# Substitutions in an antibody Fv modelled against fast-type myosin-binding protein C

The target was human myosin-binding protein C, fast-type.

Target sequence: GSSGSSGPVLIVTPLEDQQVFVGDRVEMAVEVSEEGAQVMWMKNGVELTREDSFKARYRFKKDGKRHILIFSDVVQEDRGRYQVITNGGQCEAELIVEEKQ

Starting Fv, with heavy chain (HC) and light chain (LC) each numbered sequentially: VH: EVQLQQSGTVLARPGASVKMSCKASGYTFTTYFIHWVKQRPGQGLEWIGTILSIFGYISYNQKFKGKAKLTAVTSASTAYMEVSSLTNEDSAVYYCTRERPRGFTGFEYWGQGTSVTVSS VL: DVLMTQTPLSLPVSLGDQASISCRSSQSLLYSKGYNFLEWYLQKPGQSPKLLIYKVSNRASGVPDRFSGSGSGTDFTLKISRVEAEDLGVYYCFQVSKGYTFGGGTKLEIK

Co-folded model of the target and the binder:
């Protein structure tokens, strides 16, 4: 790393809780202090990746300083606690998924 | 409820080392930074360093590199700090602390402190 | 390295007084778009520090509205509109924009 004179990558706009219905399109977004930053996404303490045997139920999008996790068609199994982690901070929020009555 | 429970008071001799603990409860230990802060008697606060155990990420204040060593045991939800080659200048209360849950920095949760006294 | 200088070092007050504590950084703490990551802590005698203010002006949970923070760049202020006995102790500013640095502290004490 650097000589330690630069600050960490901070979270400027954190995740927010969302309450949605099955089938909704969901975006979860954060903004960080630096462009090109690396972030880790977690669900219930487990890292989310777009590879492996995971289904492509979600996509990642990076737009400048914004990092976005996208579900095109959310299901009950997508509910949970989501976190974004950087080398300078973290934030968390709940995704609550309901069925239509 | 988030709690940080630190190990007890240490009386040590110059030249020795001390390893103190900070046991966390009430949250997912691995995904939050634990920071360490030093306070000598009658003096101010100094940031020592931080650890994020999920990545093994550790960052030190340059002043404390080689003096302090941060580690963690995730299965025990416990962070450790070892202070080596003790001198009278290392006599202090040492705090562990954790950041706020919803983002933005801020040390919202503090341990009770571990008092270390180095006697000649 | 960013140095944080607090003034005054000691601030004697009567209960009910307004108090103002200054914190100055050796470098601007301003990120693009106006972000400043500066915090204020209170340490009462015999206790761990307690977060009062984060991100310059946001009160932490449970902190009374008589506490307010302001400032930008290099100059920051903590104000207490009416000092109560429970407010006595040492106040520290803390920057996280460029590393991690505490100010030297300001002791709020009875005249």
């Amino acid at each position: 790393g650097s000589s330690g004179s630069s600050g960490p990558v901070l979270i400027v706009t954190p995740l927010e809780d969302q309450q949605v219905f099955v089938g909704d399109r969901v975006e979860m977004a954060v903004e960080v202090s630096e462009e090109g930053a690396q972030v880790m996404w977690m669900k219930n303490g487990v890292e989310l990746t777009r590879e492996d045997s995971f289904k492509a139920r979600y996509r990642f999008k990076k737009d400048g300083k914004r990092h976005i996790l996208i579900f095109s068609d959310v299901v009950q199994e997508d509910r949970g606690r989501y976190q974004v982690i950087t080398n300078g901070g973290q934030c968390e929020a709940e995704l609550i998924v309901e069925e239509k009555q | 409820e988030v709690q940080l429970q630190q190990s007890g008071t240490v009386l040590a001799r110059p030249g020795a080392s001390v390893k103190m603990s900070c046991k966390a409860s009430g949250y997912t230990f691995t995904t939050y930074f634990i920071h360490w802060v030093k306070q000598r008697p009658g003096q101010g606060l100094e940031w020592i360093g931080t650890i994020l155990s999920i990545f093994g990420y550790i960052s030190y204040n340059q002043k404390f590199k080689g003096k302090a060593k941060l580690t963690a045991v995730t299965s025990a939800s416990t962070a450790y700090m070892e202070v080596s080659s003790l001198t009278n200048e290392d006599s202090a209360v040492y705090y562990c602390t954790r950041e706020r849950p919803r983002g933005f920095t801020g040390f919202e949760y503090w341990g009770q402190g571990t008092s270390v006294t180095v006697s000649s | 390295d960013v140095l944080m200088t607090q003034t005054p070092l000691s601030l004697p007050v009567s209960l009910g007084d307004q108090a103002s504590i200054s914190c100055r950084s050796s470098q601007s703490l301003l990120y693009s778009k106006g972000y400043n990551f500066l915090e204020w802590y209170l340490q009462k005698p015999g206790q761990s520090p307690k977060l009062l203010i984060y991100k310059v002006s946001n009160r932490a949970s449970g902190v009374p509205d008589r506490f307010s923070g302001s400032g930008s760049g290099t100059d920051f202020t903590l104000k207490i509109s009416r000092v109560e006995a429970e407010d006595l102790g040492v106040y520290y500013c803390f920057q996280v924009s460029k590393g991690y640095t505490f100010g030297g502290g300001t002791k709020l004490e009875i005249k």

All structures and binding effects described here were computed, and none is an experimental finding.

## 1. HC Gly103Tyr

HC Gly103, in CDR-H3, grazed target Gln90 and Cys91. The Gly103Tyr variant was predicted to be a weaker hit than the incumbent, the starting design. It could not be placed reliably, perhaps because this site lacked room for an aromatic ring.

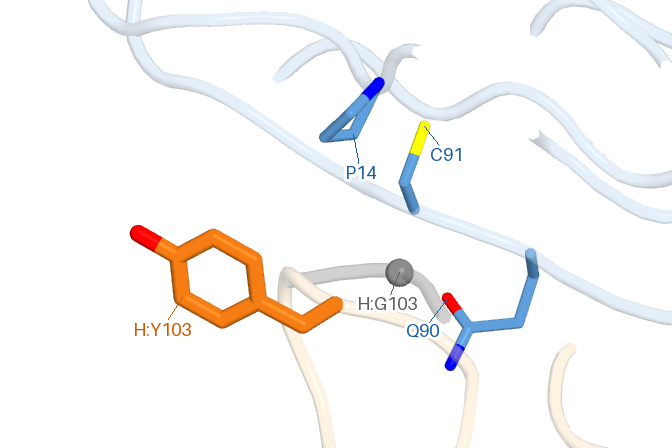
HC Gly103Tyr, with the old residue in gray, the new in orange and target Pro14, Gln90 and Cys91 in blue. Each close-up shows one of several predicted models, with close polar atoms joined by dashes; only those that persist from model to model count as bonds in the text.

## 2. HC Phe104Leu

HC Phe104, in CDR-H3, rested against target Val12 and Pro14. The binder with Phe104Leu was predicted to underperform the incumbent. Its pose was uncertain, but the smaller leucine may have covered this nonpolar patch less fully.

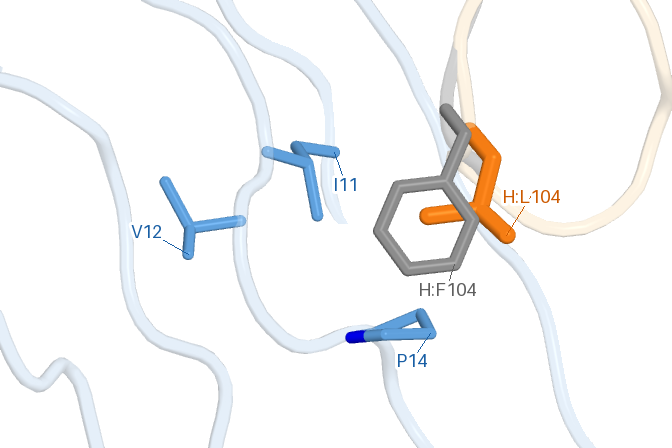
HC Phe104Leu with target Ile11, Val12 and Pro14.

## 3. HC Phe33Asp and LC Gly99Ser

HC Phe33 (CDR-H1) covered target Asn87, Gly88 and Gly89, whereas LC Gly99 (CDR-L3) had no persistent contact. The variant's modelled interface was likely worse than the incumbent's. No dependable pose emerged. Burying aspartate against target backbone could have been costly, although neither substitution was tested alone.

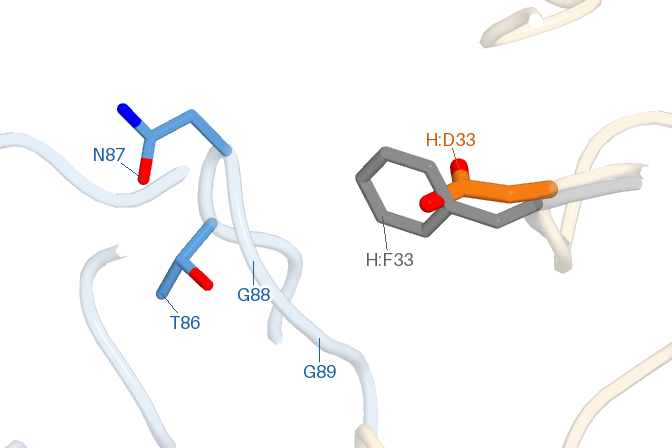
HC Phe33Asp, superimposed on the incumbent's pose, with target Asn87, Gly88 and Gly89.

## 4. HC Tyr32Pro and HC Phe104Asn

HC Tyr32 (CDR-H1) lay against target Gln90 and hydrogen-bonded to Glu92, while HC Phe104 covered target Val12 and Pro14. In the model, the pair probably impaired binding. The new contacts were unresolved, but losing either aromatic side chain could have contributed.

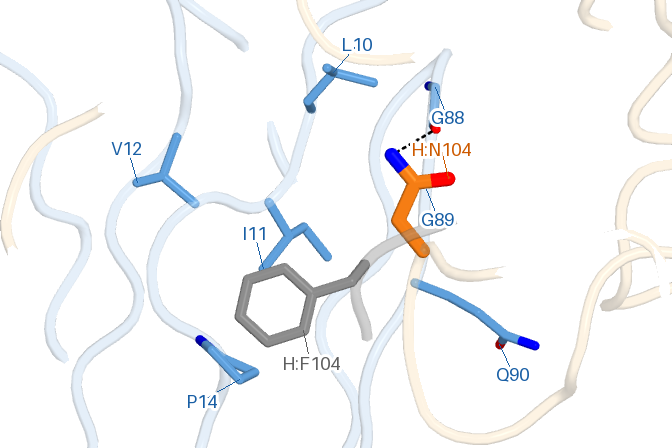
HC Phe104Asn with target Leu10, Val12, Pro14 and Gln90.

## 5. HC Pro101Ala and LC Tyr35Ile

The backbone of HC Pro101 (CDR-H3) hydrogen-bonded to target Gln90, and LC Tyr35 (CDR-L1) abutted target Val12. The variant was predicted to be a far stronger hit and became the incumbent.

HC Ala101 kept the bond to target Gln90 and added packing and a backbone-to-backbone hydrogen bond with Glu92. LC Ile35 still met target Val12, and LC Lys33 gained a salt bridge to target Glu31. Removing proline frees a backbone NH and relaxes the loop, which may have helped it pair with the target strand, though the substitutions' contributions were not separated.

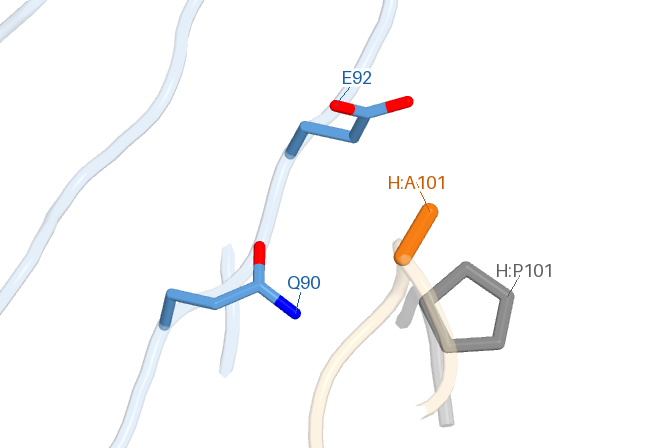
HC Pro101Ala with target Gln90 and Glu92.

## 6. HC Tyr32Ser and HC Gly103Leu

HC Tyr32 engaged target Gln90 and Glu92, and HC Gly103 skimmed target Gln90 and Cys91. The binder with both substitutions was predicted to fall far short of the incumbent. Its placement was unreliable; serine may have lacked tyrosine's reach, or leucine may have crowded the strand.

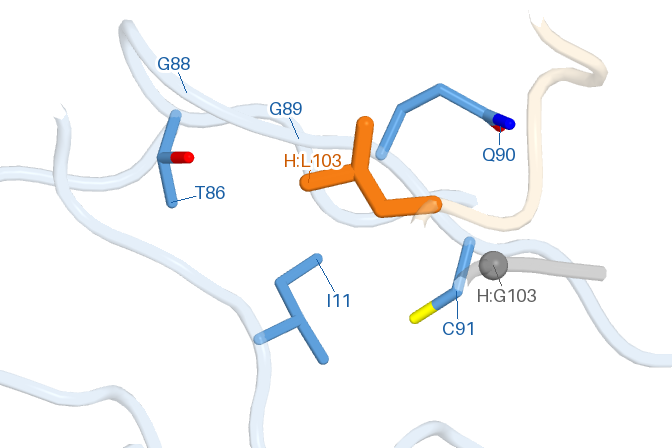
HC Gly103Leu, overlaid on the incumbent's pose, with target Ile11, Gln90 and Cys91.

## 7. LC Phe37Pro and LC Ser97Glu

LC Phe37 (CDR-L1) packed against target Leu10, which LC Ser97 (CDR-L3) only brushed. The computed interface was likely far worse than the incumbent's. No clear pose was obtained. Proline might have distorted the loop while removing a nonpolar contact, and glutamate might have been ill-suited beside a leucine.

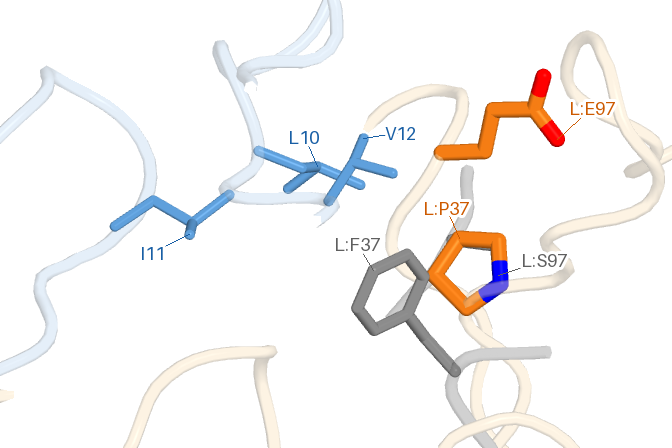
LC Phe37Pro and LC Ser97Glu with target Leu10, Ile11 and Val12.

## 8. HC Phe33Asn and HC Arg100Leu

HC Phe33 covered target Asn87 to Gly89, and the backbone of HC Arg100 (CDR-H3) hydrogen-bonded to target Gln90. The pair probably made little difference to predicted binding and was not retained.

The pose shifted, with HC Asn33 hydrogen-bonding to the backbone of target Asn87 and HC Leu100 making no lasting contact. Hydrogen bonds to target Gln83 and Glu92 were lost, while the backbones of HC Thr31 and Gly103 bonded to target Gln90 and LC Val96 met target Leu10. Gains and losses apparently balanced.

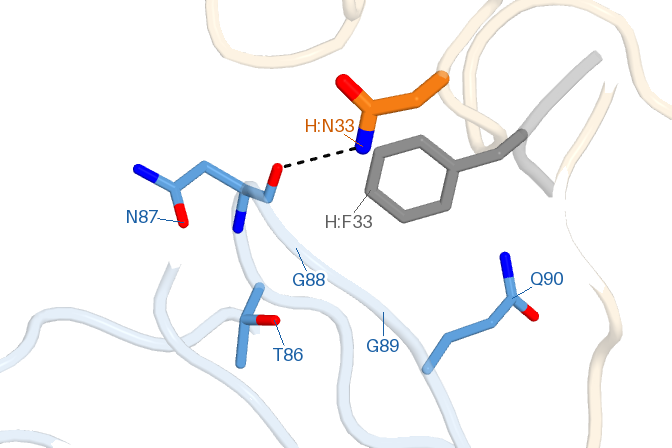
HC Phe33Asn with target Thr86 to Gln90.

## 9. HC Phe33Gly and LC Ser97Lys

HC Phe33 lay over target Asn87 to Gly89, and LC Ser97 grazed target Leu10. The variant was predicted to be a weaker hit than the incumbent. HC Gly33 held no contact, LC Lys97 remained marginal, and the hydrogen bond from HC Thr31 to target Gln83 disappeared. New hydrogen bonds to target Lys65, Gln90 and Glu92 seemingly failed to compensate.

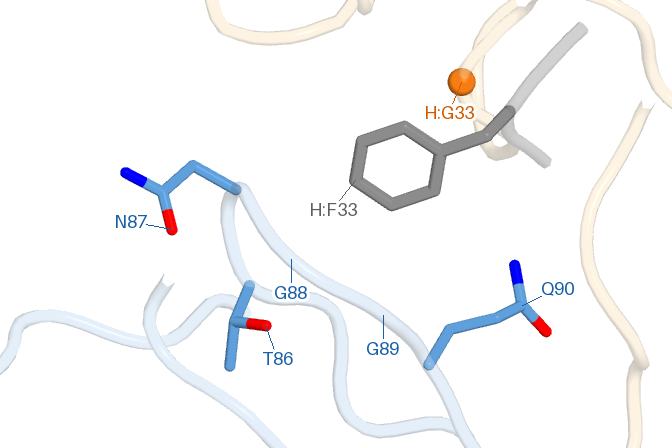
HC Phe33Gly with target Thr86 to Gln90.

## 10. HC Arg102Leu

HC Arg102 (CDR-H3) formed a salt bridge with target Asp17. The binder with Arg102Leu was predicted to underperform the incumbent by a wide margin. It could not be positioned with confidence, but leucine cannot pair charges, so the lost bridge was the likeliest cause.

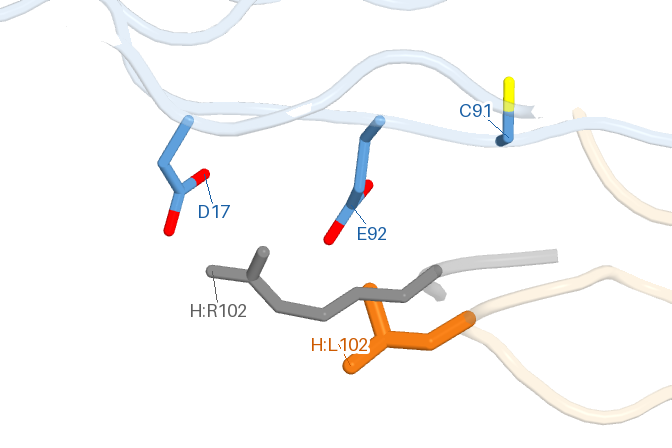
HC Arg102Leu with target Asp17, Cys91 and Glu92.

## 11. HC Arg100His and LC Phe37Leu

HC Arg100 bonded to target Gln90 through its backbone, and LC Phe37 rested on target Leu10. The modelled interface was likely much worse than the incumbent's. HC His100 only brushed Gln90, and LC Leu37 disengaged. Packing also lapsed between HC Phe33 and target Asn87, and between LC Ile35 and target Val12. These losses plausibly outweighed a new hydrogen bond from LC Tyr31 to the backbone of target Ile11.

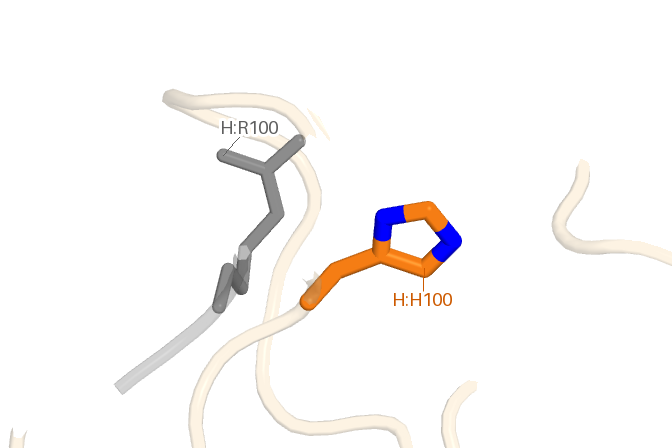
HC Arg100His, with no target residue near enough to draw.

## 12. HC Phe55Leu and LC Ser32Gly

HC Phe55 (CDR-H2) sat against target Met40, Ile85 and Thr86, while LC Ser32 (CDR-L1) lightly touched target Val12 and Glu31. In the model, the pair probably improved binding greatly, and both were carried forward.

HC Leu55 retained target Met40 and Ile85, and LC Gly32 had no stable contact. The contacts did not explain the gain; a closer aliphatic fit or a more flexible CDR-L1 was possible.

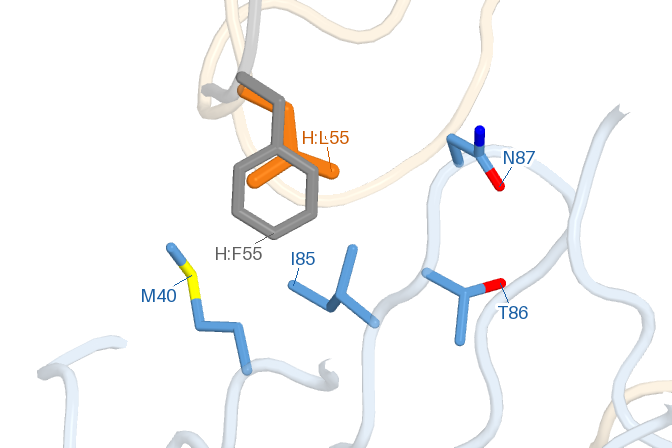
HC Phe55Leu with target Met40, Ile85, Thr86 and Asn87.

## 13. LC Val96Ile

LC Val96 (CDR-L3) made glancing contact with target Leu10. The Val96Ile variant was predicted to be a weaker hit than the incumbent. Isoleucine added no packing of its own, while HC Phe104 exchanged target Pro14 for Leu10 and Ile11. That rearrangement may have cost more than a new hydrogen bond from HC Tyr57 to target Asn87 supplied.

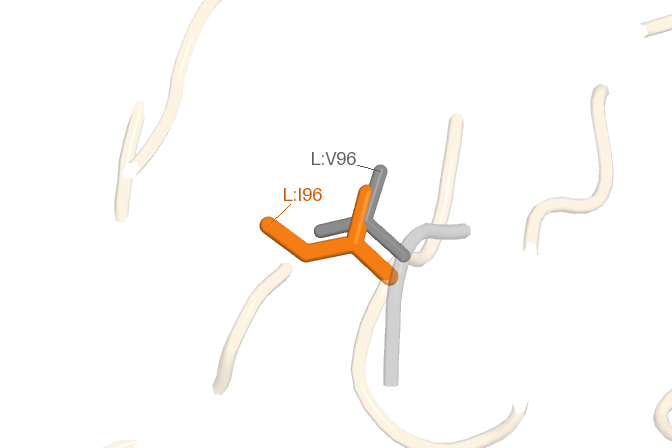
LC Val96Ile, with no target residue near enough to draw.

## 14. HC Gly103Leu and LC Phe37Leu

HC Gly103 skimmed target Gln90 and Cys91, and LC Phe37 now covered target Leu10 and Val12. The binder with both leucines was predicted to trail far behind the incumbent. Its pose was undetermined; crowding in CDR-H3, loss of the LC ring, or both could have been responsible.

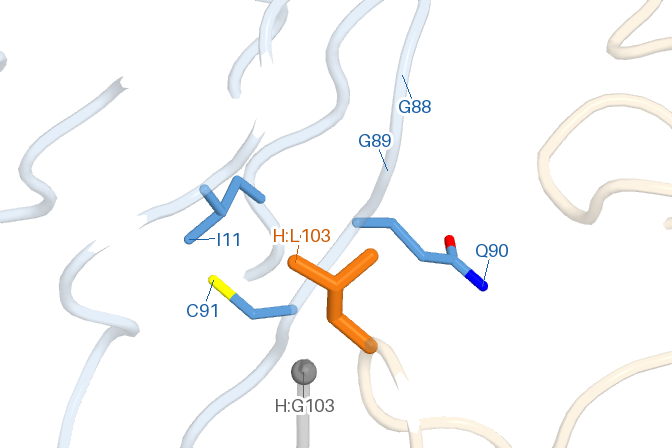
HC Gly103Leu with target Ile11 and Gly88 to Cys91.

## 15. HC Thr31Gln and HC Tyr57Thr

HC Thr31 (CDR-H1) hydrogen-bonded to target Gln83 through both backbone and side chain and abutted Ile85. HC Tyr57 (CDR-H2) rested on target Asn87. The computed interface was likely far worse than the incumbent's. The geometry was uncertain, but glutamine may have been too long, or threonine too short, to preserve these contacts.

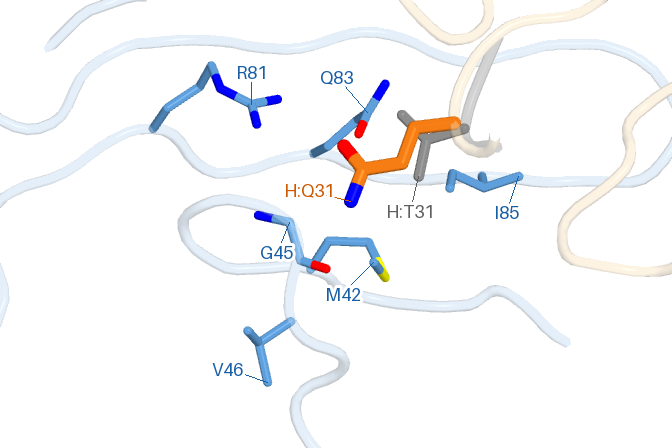
HC Thr31Gln, superimposed on the incumbent's pose, with target Met42, Arg81, Gln83 and Ile85.

## 16. HC Thr31Arg and HC Phe104Asp

HC Thr31 engaged target Gln83 and Ile85, and HC Phe104 covered target Val12 and Pro14. The pair probably impaired predicted binding severely. No trustworthy pose emerged. Both substitutions introduced charge beside nonpolar target residues, where shedding water was presumably costly.

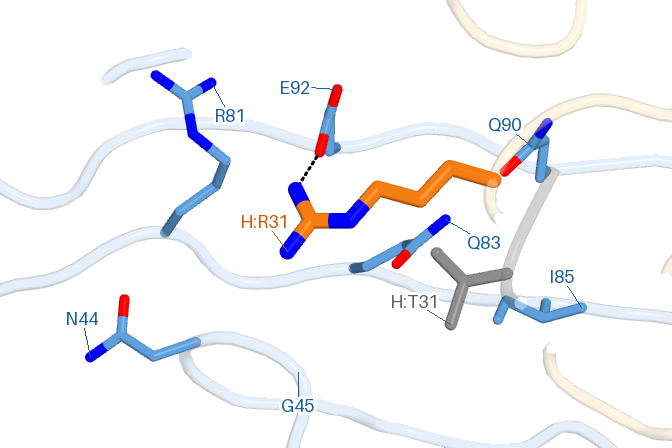
HC Thr31Arg with target Arg81, Gln83, Ile85 and Glu92.

## 17. LC Val56Ala

LC Val56 (CDR-L2) had no sustained contact with the target. The Val56Ala variant was predicted to be a stronger hit and replaced the incumbent. Alanine had none either, so contacts left the gain unexplained; an indirect effect on neighbouring loops was conceivable.

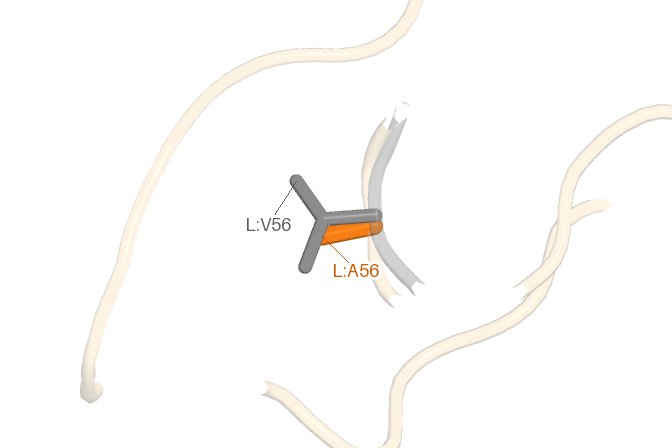
LC Val56Ala, with no target residue near enough to draw.

## Final design and target preferences

The best design combined HC Phe55Leu and Pro101Ala with LC Ser32Gly, Tyr35Ile and Val56Ala. It had a confidently modelled interface and was predicted to bind far better than the starting Fv.

Final sequence: VH: EVQLQQSGTVLARPGASVKMSCKASGYTFTTYFIHWVKQRPGQGLEWIGTILSILGYISYNQKFKGKAKLTAVTSASTAYMEVSSLTNEDSAVYYCTRERARGFTGFEYWGQGTSVTVSS VL: DVLMTQTPLSLPVSLGDQASISCRSSQSLLYGKGINFLEWYLQKPGQSPKLLIYKASNRASGVPDRFSGSGSGTDFTLKISRVEAEDLGVYYCFQVSKGYTFGGGTKLEIK

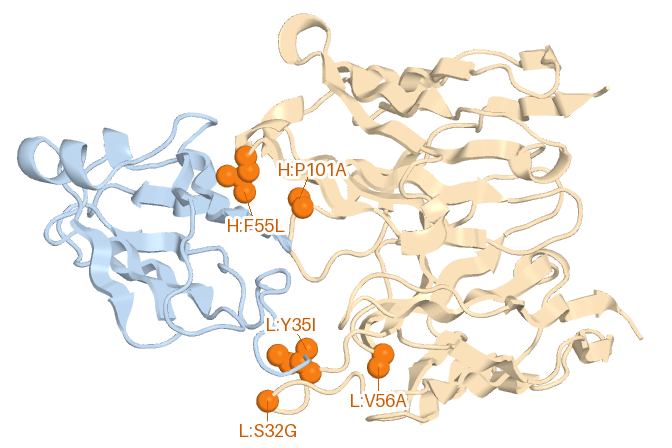
The final complex, with the target in pale blue, the binder in pale orange and substituted side chains as orange spheres.

The predictions favored a CDR-H3 whose backbone hydrogen-bonded to target Gln90 and Glu92, with alanine at HC 101, arginine at HC 102 opposite target Asp17, and glycine at HC 103. Target Leu10, Val12 and Pro14 were best covered by phenylalanines at HC 104 and LC 37, joined by isoleucine at LC 35. Aliphatic HC Ile54 and Leu55 suited target Met40 and Ile85. Hydroxyl-bearing HC Thr31 and Tyr32 bonded to target Gln83 and Glu92, respectively, while aromatic HC Phe33 and Tyr57 covered the target's Asn87 loop, although asparagine at HC 33 was tolerated alongside HC Arg100Leu.

Single substitutions argued against bulk at HC 103 or LC 96, loss of charge at HC 102 and loss of the ring at HC 104. Less decisively, paired substitutions argued against long side chains at HC 31, removal of the rings at HC 32 or LC 37, and new charges facing the nonpolar patches.